A nanobody against a Sel1 repeat protein

Let's begin with an isoleucine on one of the target's helices, where two phenylalanines from our nanobody's framework come to rest. The target is a Sel1 repeat family protein from Moritella, possibly a single domain of it. Every complex we will discuss is a computer model, and every binding outcome a prediction drawn from it.

Here is the target: MYETGHGVAQSYSDAINWYRKAAEQENIYAQTNLGDMYKKGLGVTKNNSEALIWYSKAAEQGYLKAKRRLKYLDGI

And here is the starting nanobody: QVQLQESGGGLVQAGGSLRLSCAASGHSISSYTVGWFRQAPGKEREFVGAIKVRDGRTSYADSVKDRFTISRDNAKNTVYLEMNNLKPEDTAVYYCAAIDIRRGPGDYLNVRIYWGQGTQVTVSS

The two are predicted to dock like this:
């Protein structure tokens, strides 16, 4: 549990490493979450262009949440 | 449907410069976002930078910021990656990708990503 803080260690660095590995294997949830991390600058320097890339990968596979993220992404 | 061809790769001494081209055919890329990516041996492909072709806005990965510049020539349907002060760690196959995002009413959105074949850049020390 990366978000609760009770009984489970939490860090954005651990989350980014996990999401990157899964996202590179075309996992749409990981791709979208990795996009969110770049958009918000969590564990990485904020970068809307990189967020756009990850959201686009998930959206191309049909993931509706990623399509919605893309529609409202600033700076692109 | 768009087809992309990278060119301009080669061998260069550390500290040197190269200019890569991403030439598009089949369709205008003026409404697309074009990204540059690279893949070093034994590593995953990583983001280098991107340009929104319509207005020229650019963004870069931290590792290449201040050394790389992305530009476009809409008349030639081409995007460029100008790489300066090259380092051995910049050695990789470089790819461009064109991202076509078509928006519609409501939540409709259609996304296509078109990839080039890649061009090798080798930086010797």
């Amino acid at each position: 549990m990366y978000e609760t803080g009770h009984g489970v260690a939490q860090s954005y660095s651990d989350a980014i490493n996990w999401y990157r590995k899964a996202a590179e294997q075309e996992n749409i949830y990981a791709q979208t979450n990795l996009g969110d991390m770049y958009k918000k600058g969590l564990g990485v320097t904020k970068n809307n262009s990189e967020a756009l890339i990850w959201y686009s990968k998930a959206a191309e596979q049909g993931y509706l949440k990623a399509k919605r993220r893309l529609k409202y992404l600033d700076g692109i | 449907q768009v087809q992309l061809q990278e060119s301009g790769g080669g061998l260069v001494q550390a500290g040197g410069s190269l200019r890569l081209s991403c030439a598009a055919s089949g369709h205008s890329i003026s409404s697309y976002t074009v990204g540059w990516f690279r893949q070093a041996p034994g590593k995953e492909r990583e983001f280098v930078g991107a340009i929104k072709v319509r207005d020229g806005r650019t963004s870069y990965a931290d590792s290449v910021k201040d050394r790389f510049t992305i530009s476009r020539d809409n008349a030639k349907n081409t995007v460029y990656l100008e790489m300066n002060n090259l380092k051995p760690e910049d050695t990789a196959v470089y790819y461009c990708a064109a991202i076509d995002i078509r928006r519609g009413p409501g939540d409709y959105l259609n996304v296509r990503i078109y990839w080039g074949q890649g061009t090798q850049v080798t930086v010797s020390s």

We number straight along each chain, without an antibody scheme. That isoleucine is the target's I53. The binder's CDR3 loop lies across the helices, while CDR2 reaches the target's final residue, I76. Each trial edits the current lead and is compared with it.

We start with I101T/L109I, both in CDR3. I101 rests on the target's L52 and L70, while L109 lies against K67 and L70 and makes a backbone hydrogen bond to K67. Predicted affinity is far lower, with no reliable pose. A small, polar threonine may cover two leucines poorly, though the edits are not separated.

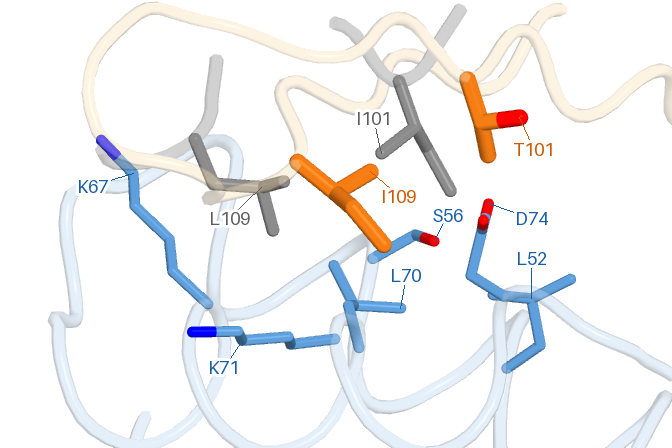
I101T/L109I near target L52, K67 and L70, with old side chains gray, new ones orange and target residues blue. Only one of the repeated predictions is pictured each time, with dashes for its possible hydrogen bonds; the discussion ignores those that don't recur across predictions.

Next comes A50R/S59D, in CDR2. A50 grazes the target's S49, and S59 hydrogen-bonds to its N47. The predicted effect is strongly negative, and the model cannot place the binder confidently. Perhaps this neutral corner has no room for added bulk and charge.

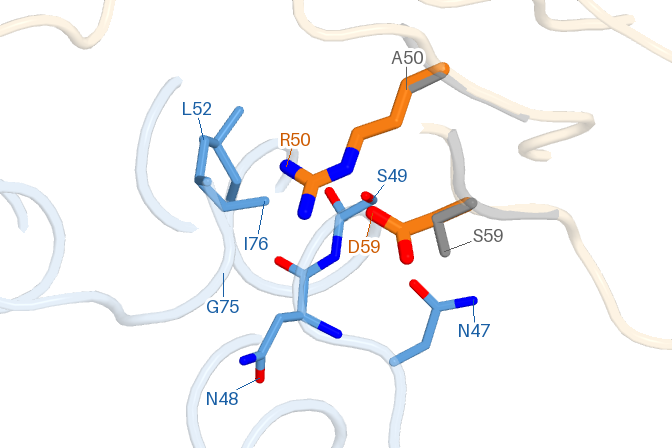
A50R/S59D laid onto the earlier pose, near target N47 and S49.

Now take T33S/L109Y. T33, in CDR1, brushes the target's L52 and I76, and L109 sits on K67 and L70. The variant ranks far worse and has no dependable pose. A tyrosine ring could crowd the helix, but threonine's lost methyl could matter too.

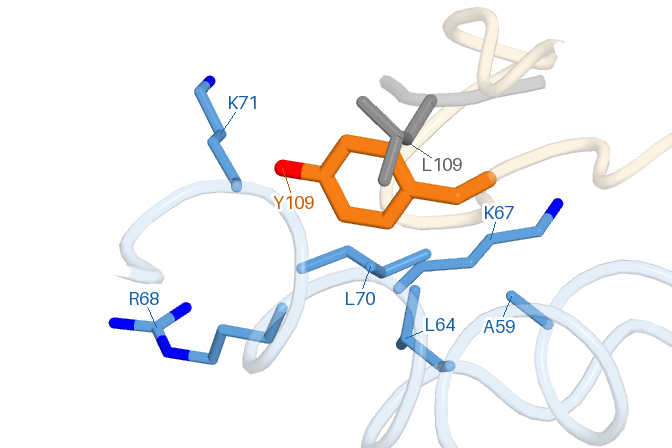
L109Y laid onto the earlier pose, near target K67 and L70.

With S59G/L109I, we change the serine bonded to the target's N47 and the leucine on K67 and L70. Predicted affinity is higher, and this becomes the current lead. G59 only skims S49, while I109 extends its packing to K71 but lacks the backbone bond to K67. The binder's R103 bonds to the backbone of L70, and its I99 leaves L52 and I53. Removing a side chain may let the binder settle differently, though neither edit can take sole credit. Notice that L109I also appeared in our opening trial, which casts suspicion on I101T.

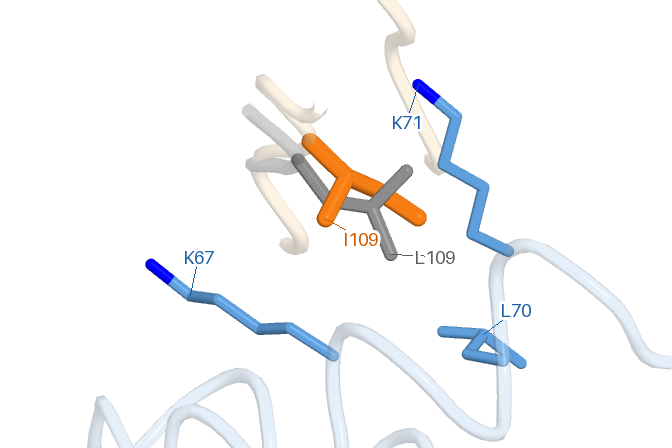
L109I beside target K67, L70 and K71.

T33D changes just the threonine that lightly touches the target's L52 and I76. The predicted loss is large, and no trustworthy pose emerges. A carboxylate beside two hydrophobic side chains would probably give up water and get little back.

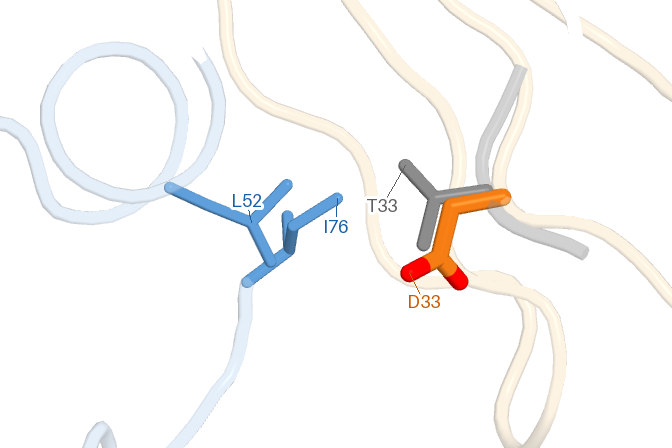
T33D laid onto the earlier pose, near target L52 and I76.

We turn to R57K in CDR2, where the arginine lies against the target's I76 and hydrogen-bonds to its backbone. This ranks better, so we carry it forward. Yet the lysine hardly reaches I76, and the contacts do not explain the improvement.

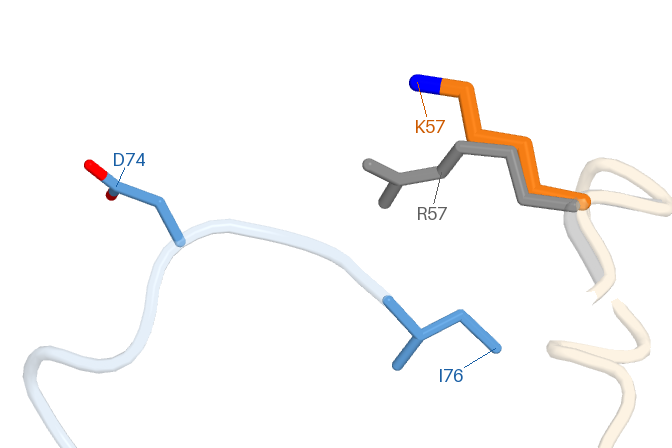
R57K beside target D74 and I76.

What about G59S/I109L, which restores two starting residues? G59 skims the target's S49, and I109 covers K67, L70 and K71. Predicted affinity is much lower. The hydrogen bonds to N47 and K67 return, as does I99's packing, and the binder's D107 forms a salt bridge with K71. But L109 packs only against L70, and R103 and G106 lose their bonds to L70 and K71. The glycine and isoleucine pair probably fits better, and restored hydrogen bonds are evidently no guarantee.

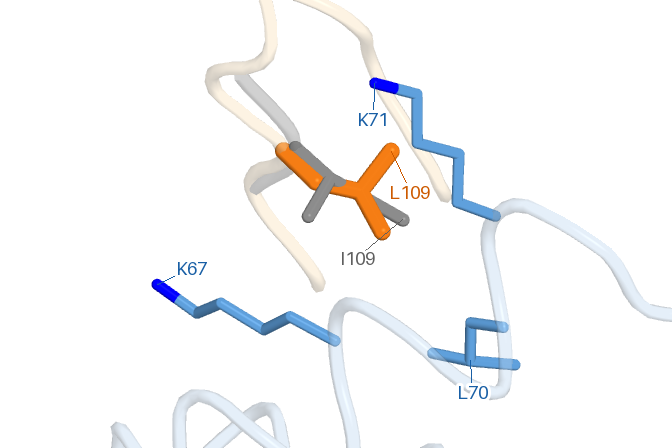
I109L beside target K67, L70 and K71.

Consider K52R/Y108T. In CDR2, K52 leans on the target's I76, and in CDR3, Y108 makes a backbone hydrogen bond to K71. We get a predicted gain, and both edits join the current lead. R52 stays on I76, while T108 has no lasting contact. D107 now pairs with K71, and I109 gains a backbone bond to K67, although I109 leaves L70 and G106 loses its bond to K71. Either the broader arginine or a resettled CDR3 could be responsible.

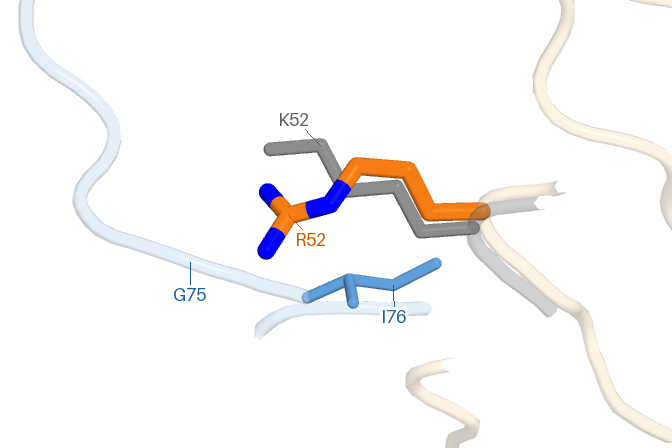
K52R beside target G75 and I76.

In Y32L/K57M, the CDR1 tyrosine has no stable target contact, and the binder's K57 by now packs against I76. The predicted effect is negative. L32 stays out of contact too, M57 shifts to the target's G75, and the binder's T33 settles on I76. Losing a positive charge near the acidic end of the target chain may be the cost.

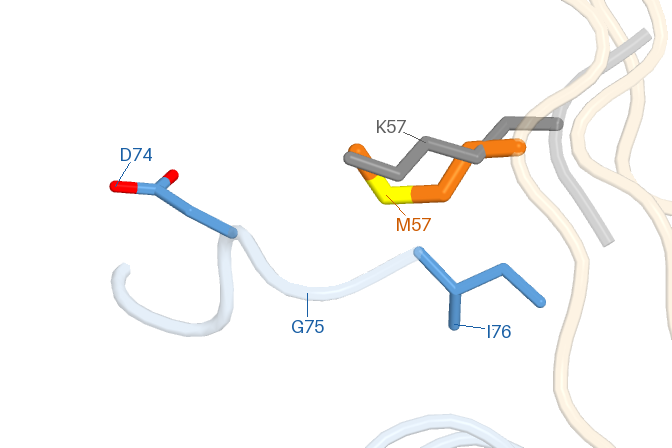
K57M beside target D74, G75 and I76.

G59F/I109L replaces the glycine near the target's S49 and the isoleucine on K67 and K71. It ranks far worse, without a credible pose. A phenyl ring likely needs more space than position 59 offers, though the leucine may contribute.

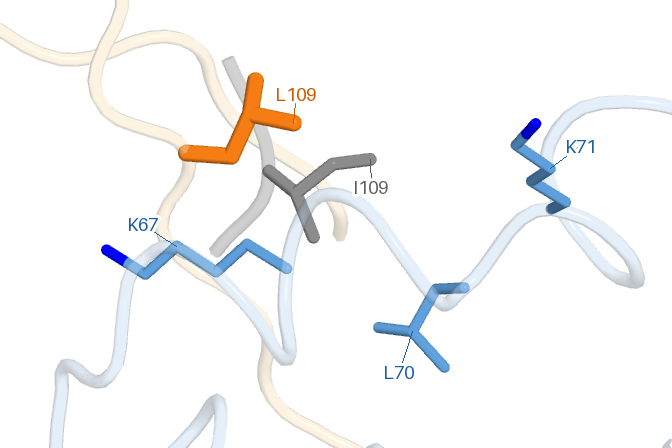
I109L beside target K67, L70 and K71.

Further along CDR3, we have V111Y/I113K. V111 nestles against the target's S56, A59 and E60, while I113 covers its S56, K57 and E60 and makes a backbone bond to E60. Predicted affinity is far lower, and the pose is uncertain. Tyrosine may overfill the valine's place, and lysine, despite the nearby E60, would bring like charge to the target's K57.

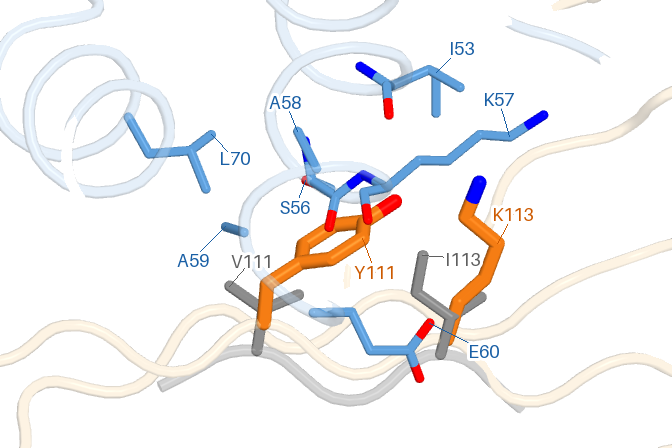
V111Y/I113K laid onto the earlier pose, near target S56, K57, A59 and E60.

I101F/V111Y puts rings in place of the isoleucine on the target's L70 and the valine on S56, A59 and E60. The predicted loss is large, with no convincing placement. Both stay largely hydrophobic, so shape is the likelier problem, though we cannot say at which position.

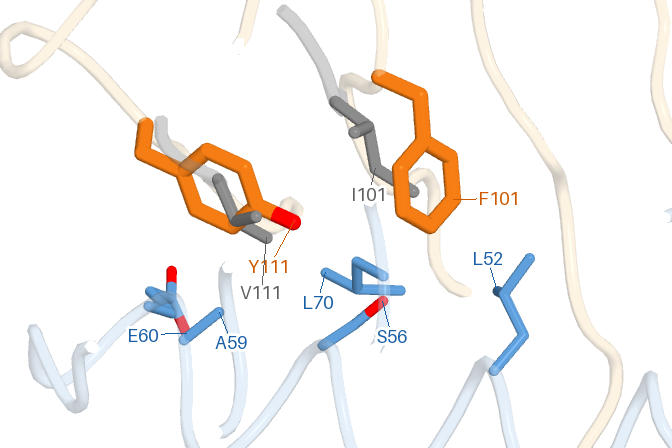
I101F/V111Y laid onto the earlier pose, near target S56, A59, E60 and L70.

G59D alone changes the glycine that skims the target's S49. The variant ranks far worse. Yet D59 packs against S49 and hydrogen-bonds to it, and the binder's T33 and I99 gain packing on L52 and I53. R52 trades its hold on I76 for a bond to G75's backbone. Partly burying a charge, or shifting CDR2, may cost more than these contacts return.

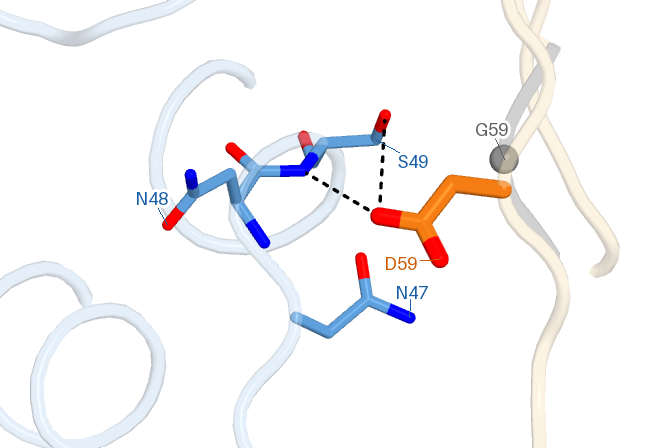
G59D beside target N47, N48 and S49.

Then there is G59Y/I113L, at the glycine by the target's S49 and the isoleucine across its S56, K57 and E60. The predicted effect is strongly negative, and the model finds no firm pose. Every variant with a side chain at position 59 in place of the glycine has fared badly, so I suspect crowding there, and I113L remains unresolved.

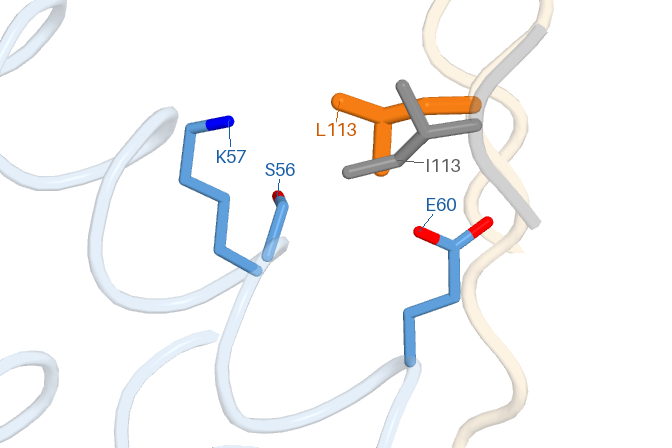
I113L beside target S56, K57 and E60.

Now we take the binder's K57M by itself, replacing the lysine on the target's I76. Predicted affinity is lower. The methionine makes no lasting contact, and R52 also slips off I76. So the earlier loss did not require Y32L. Charge may help here, although lysine's advantage over arginine suggests shape matters too.

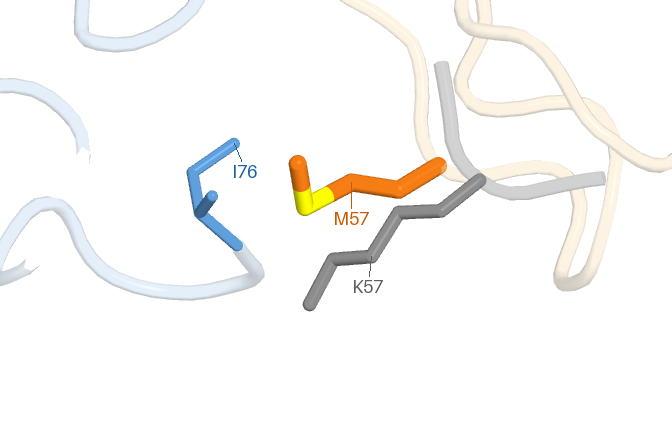
K57M beside target I76.

R103K edits a CDR3 arginine that by now only brushes the target's L70 and K71. Predicted affinity is essentially unchanged, and we keep the current lead. The lysine has no stable contact, suggesting that this position contributes little.

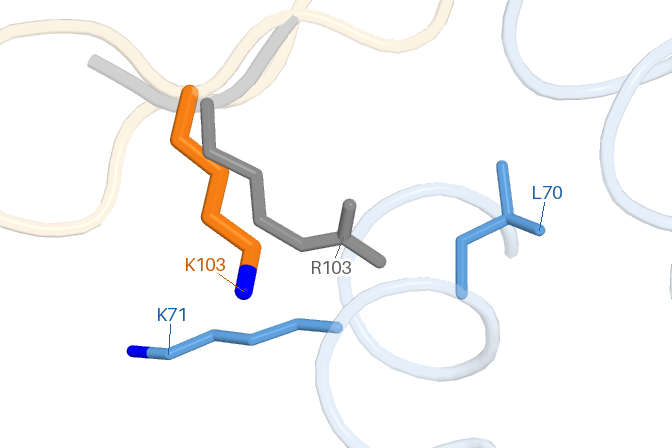
R103K beside target L70 and K71.

R52K returns lysine to the place where arginine leans on the target's I76. It ranks worse, and the lysine fails to stay in contact. This isolates a predicted benefit from arginine, plausibly because its flat guanidinium group covers I76 better. What Y108T adds remains unknown.

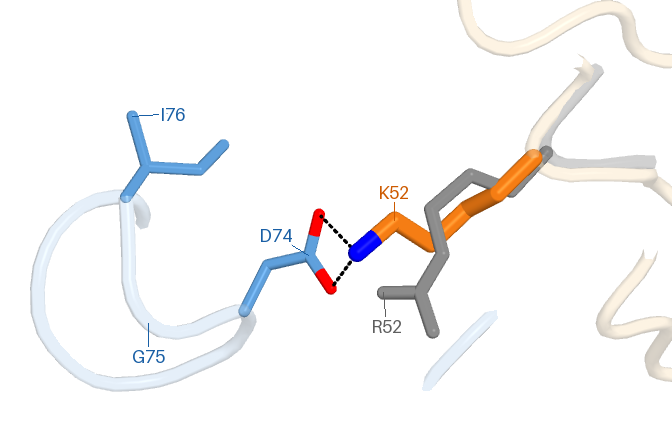
R52K beside target D74, G75 and I76.

The best design therefore carries K52R/R57K/S59G/Y108T/L109I. It ranks far better than the start, and its modeled interface is confident.

Here is its sequence: QVQLQESGGGLVQAGGSLRLSCAASGHSISSYTVGWFRQAPGKEREFVGAIRVRDGKTGYADSVKDRFTISRDNAKNTVYLEMNNLKPEDTAVYYCAAIDIRRGPGDTINVRIYWGQGTQVTVSS

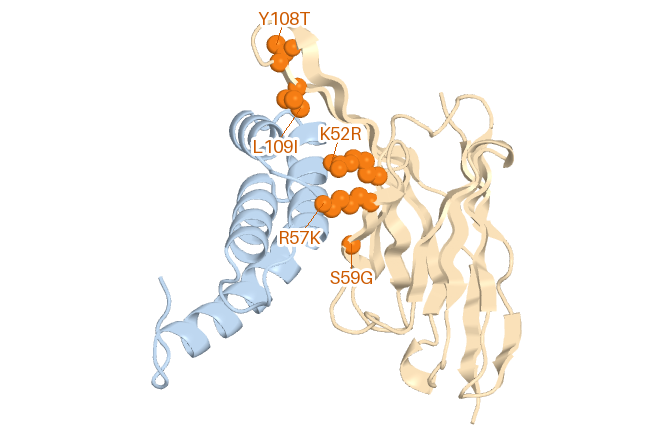
The whole final complex, target pale blue and binder pale orange, with side chains that differ from the start as orange spheres.

So what does this target want? Along its helices, the predictions favor compact, branched hydrophobic side chains from the binder: I101 on L70, I109 on K67 and K71, V111 on S56, A59 and E60, and I113 on the target's S56, K57 and E60. Variants with rings at 101, 109 or 111 all rank far worse, though each carried another edit. The binder's D107 supplies a salt bridge to K71.

At the target's terminal I76, the predictions favor long, positive side chains, specifically arginine at binder position 52 and lysine at 57. Near S49, they favor glycine at binder position 59. The framework contacts persist but go untested: F37 and F47 on the target's I53, Y60's backbone on N47, D62 on T45, and E44 against the like-charged E24.

Finally, the predictions argue against aspartate at binder positions 33 and 59, methionine at 57, and choosing a design simply because it adds a hydrogen bond.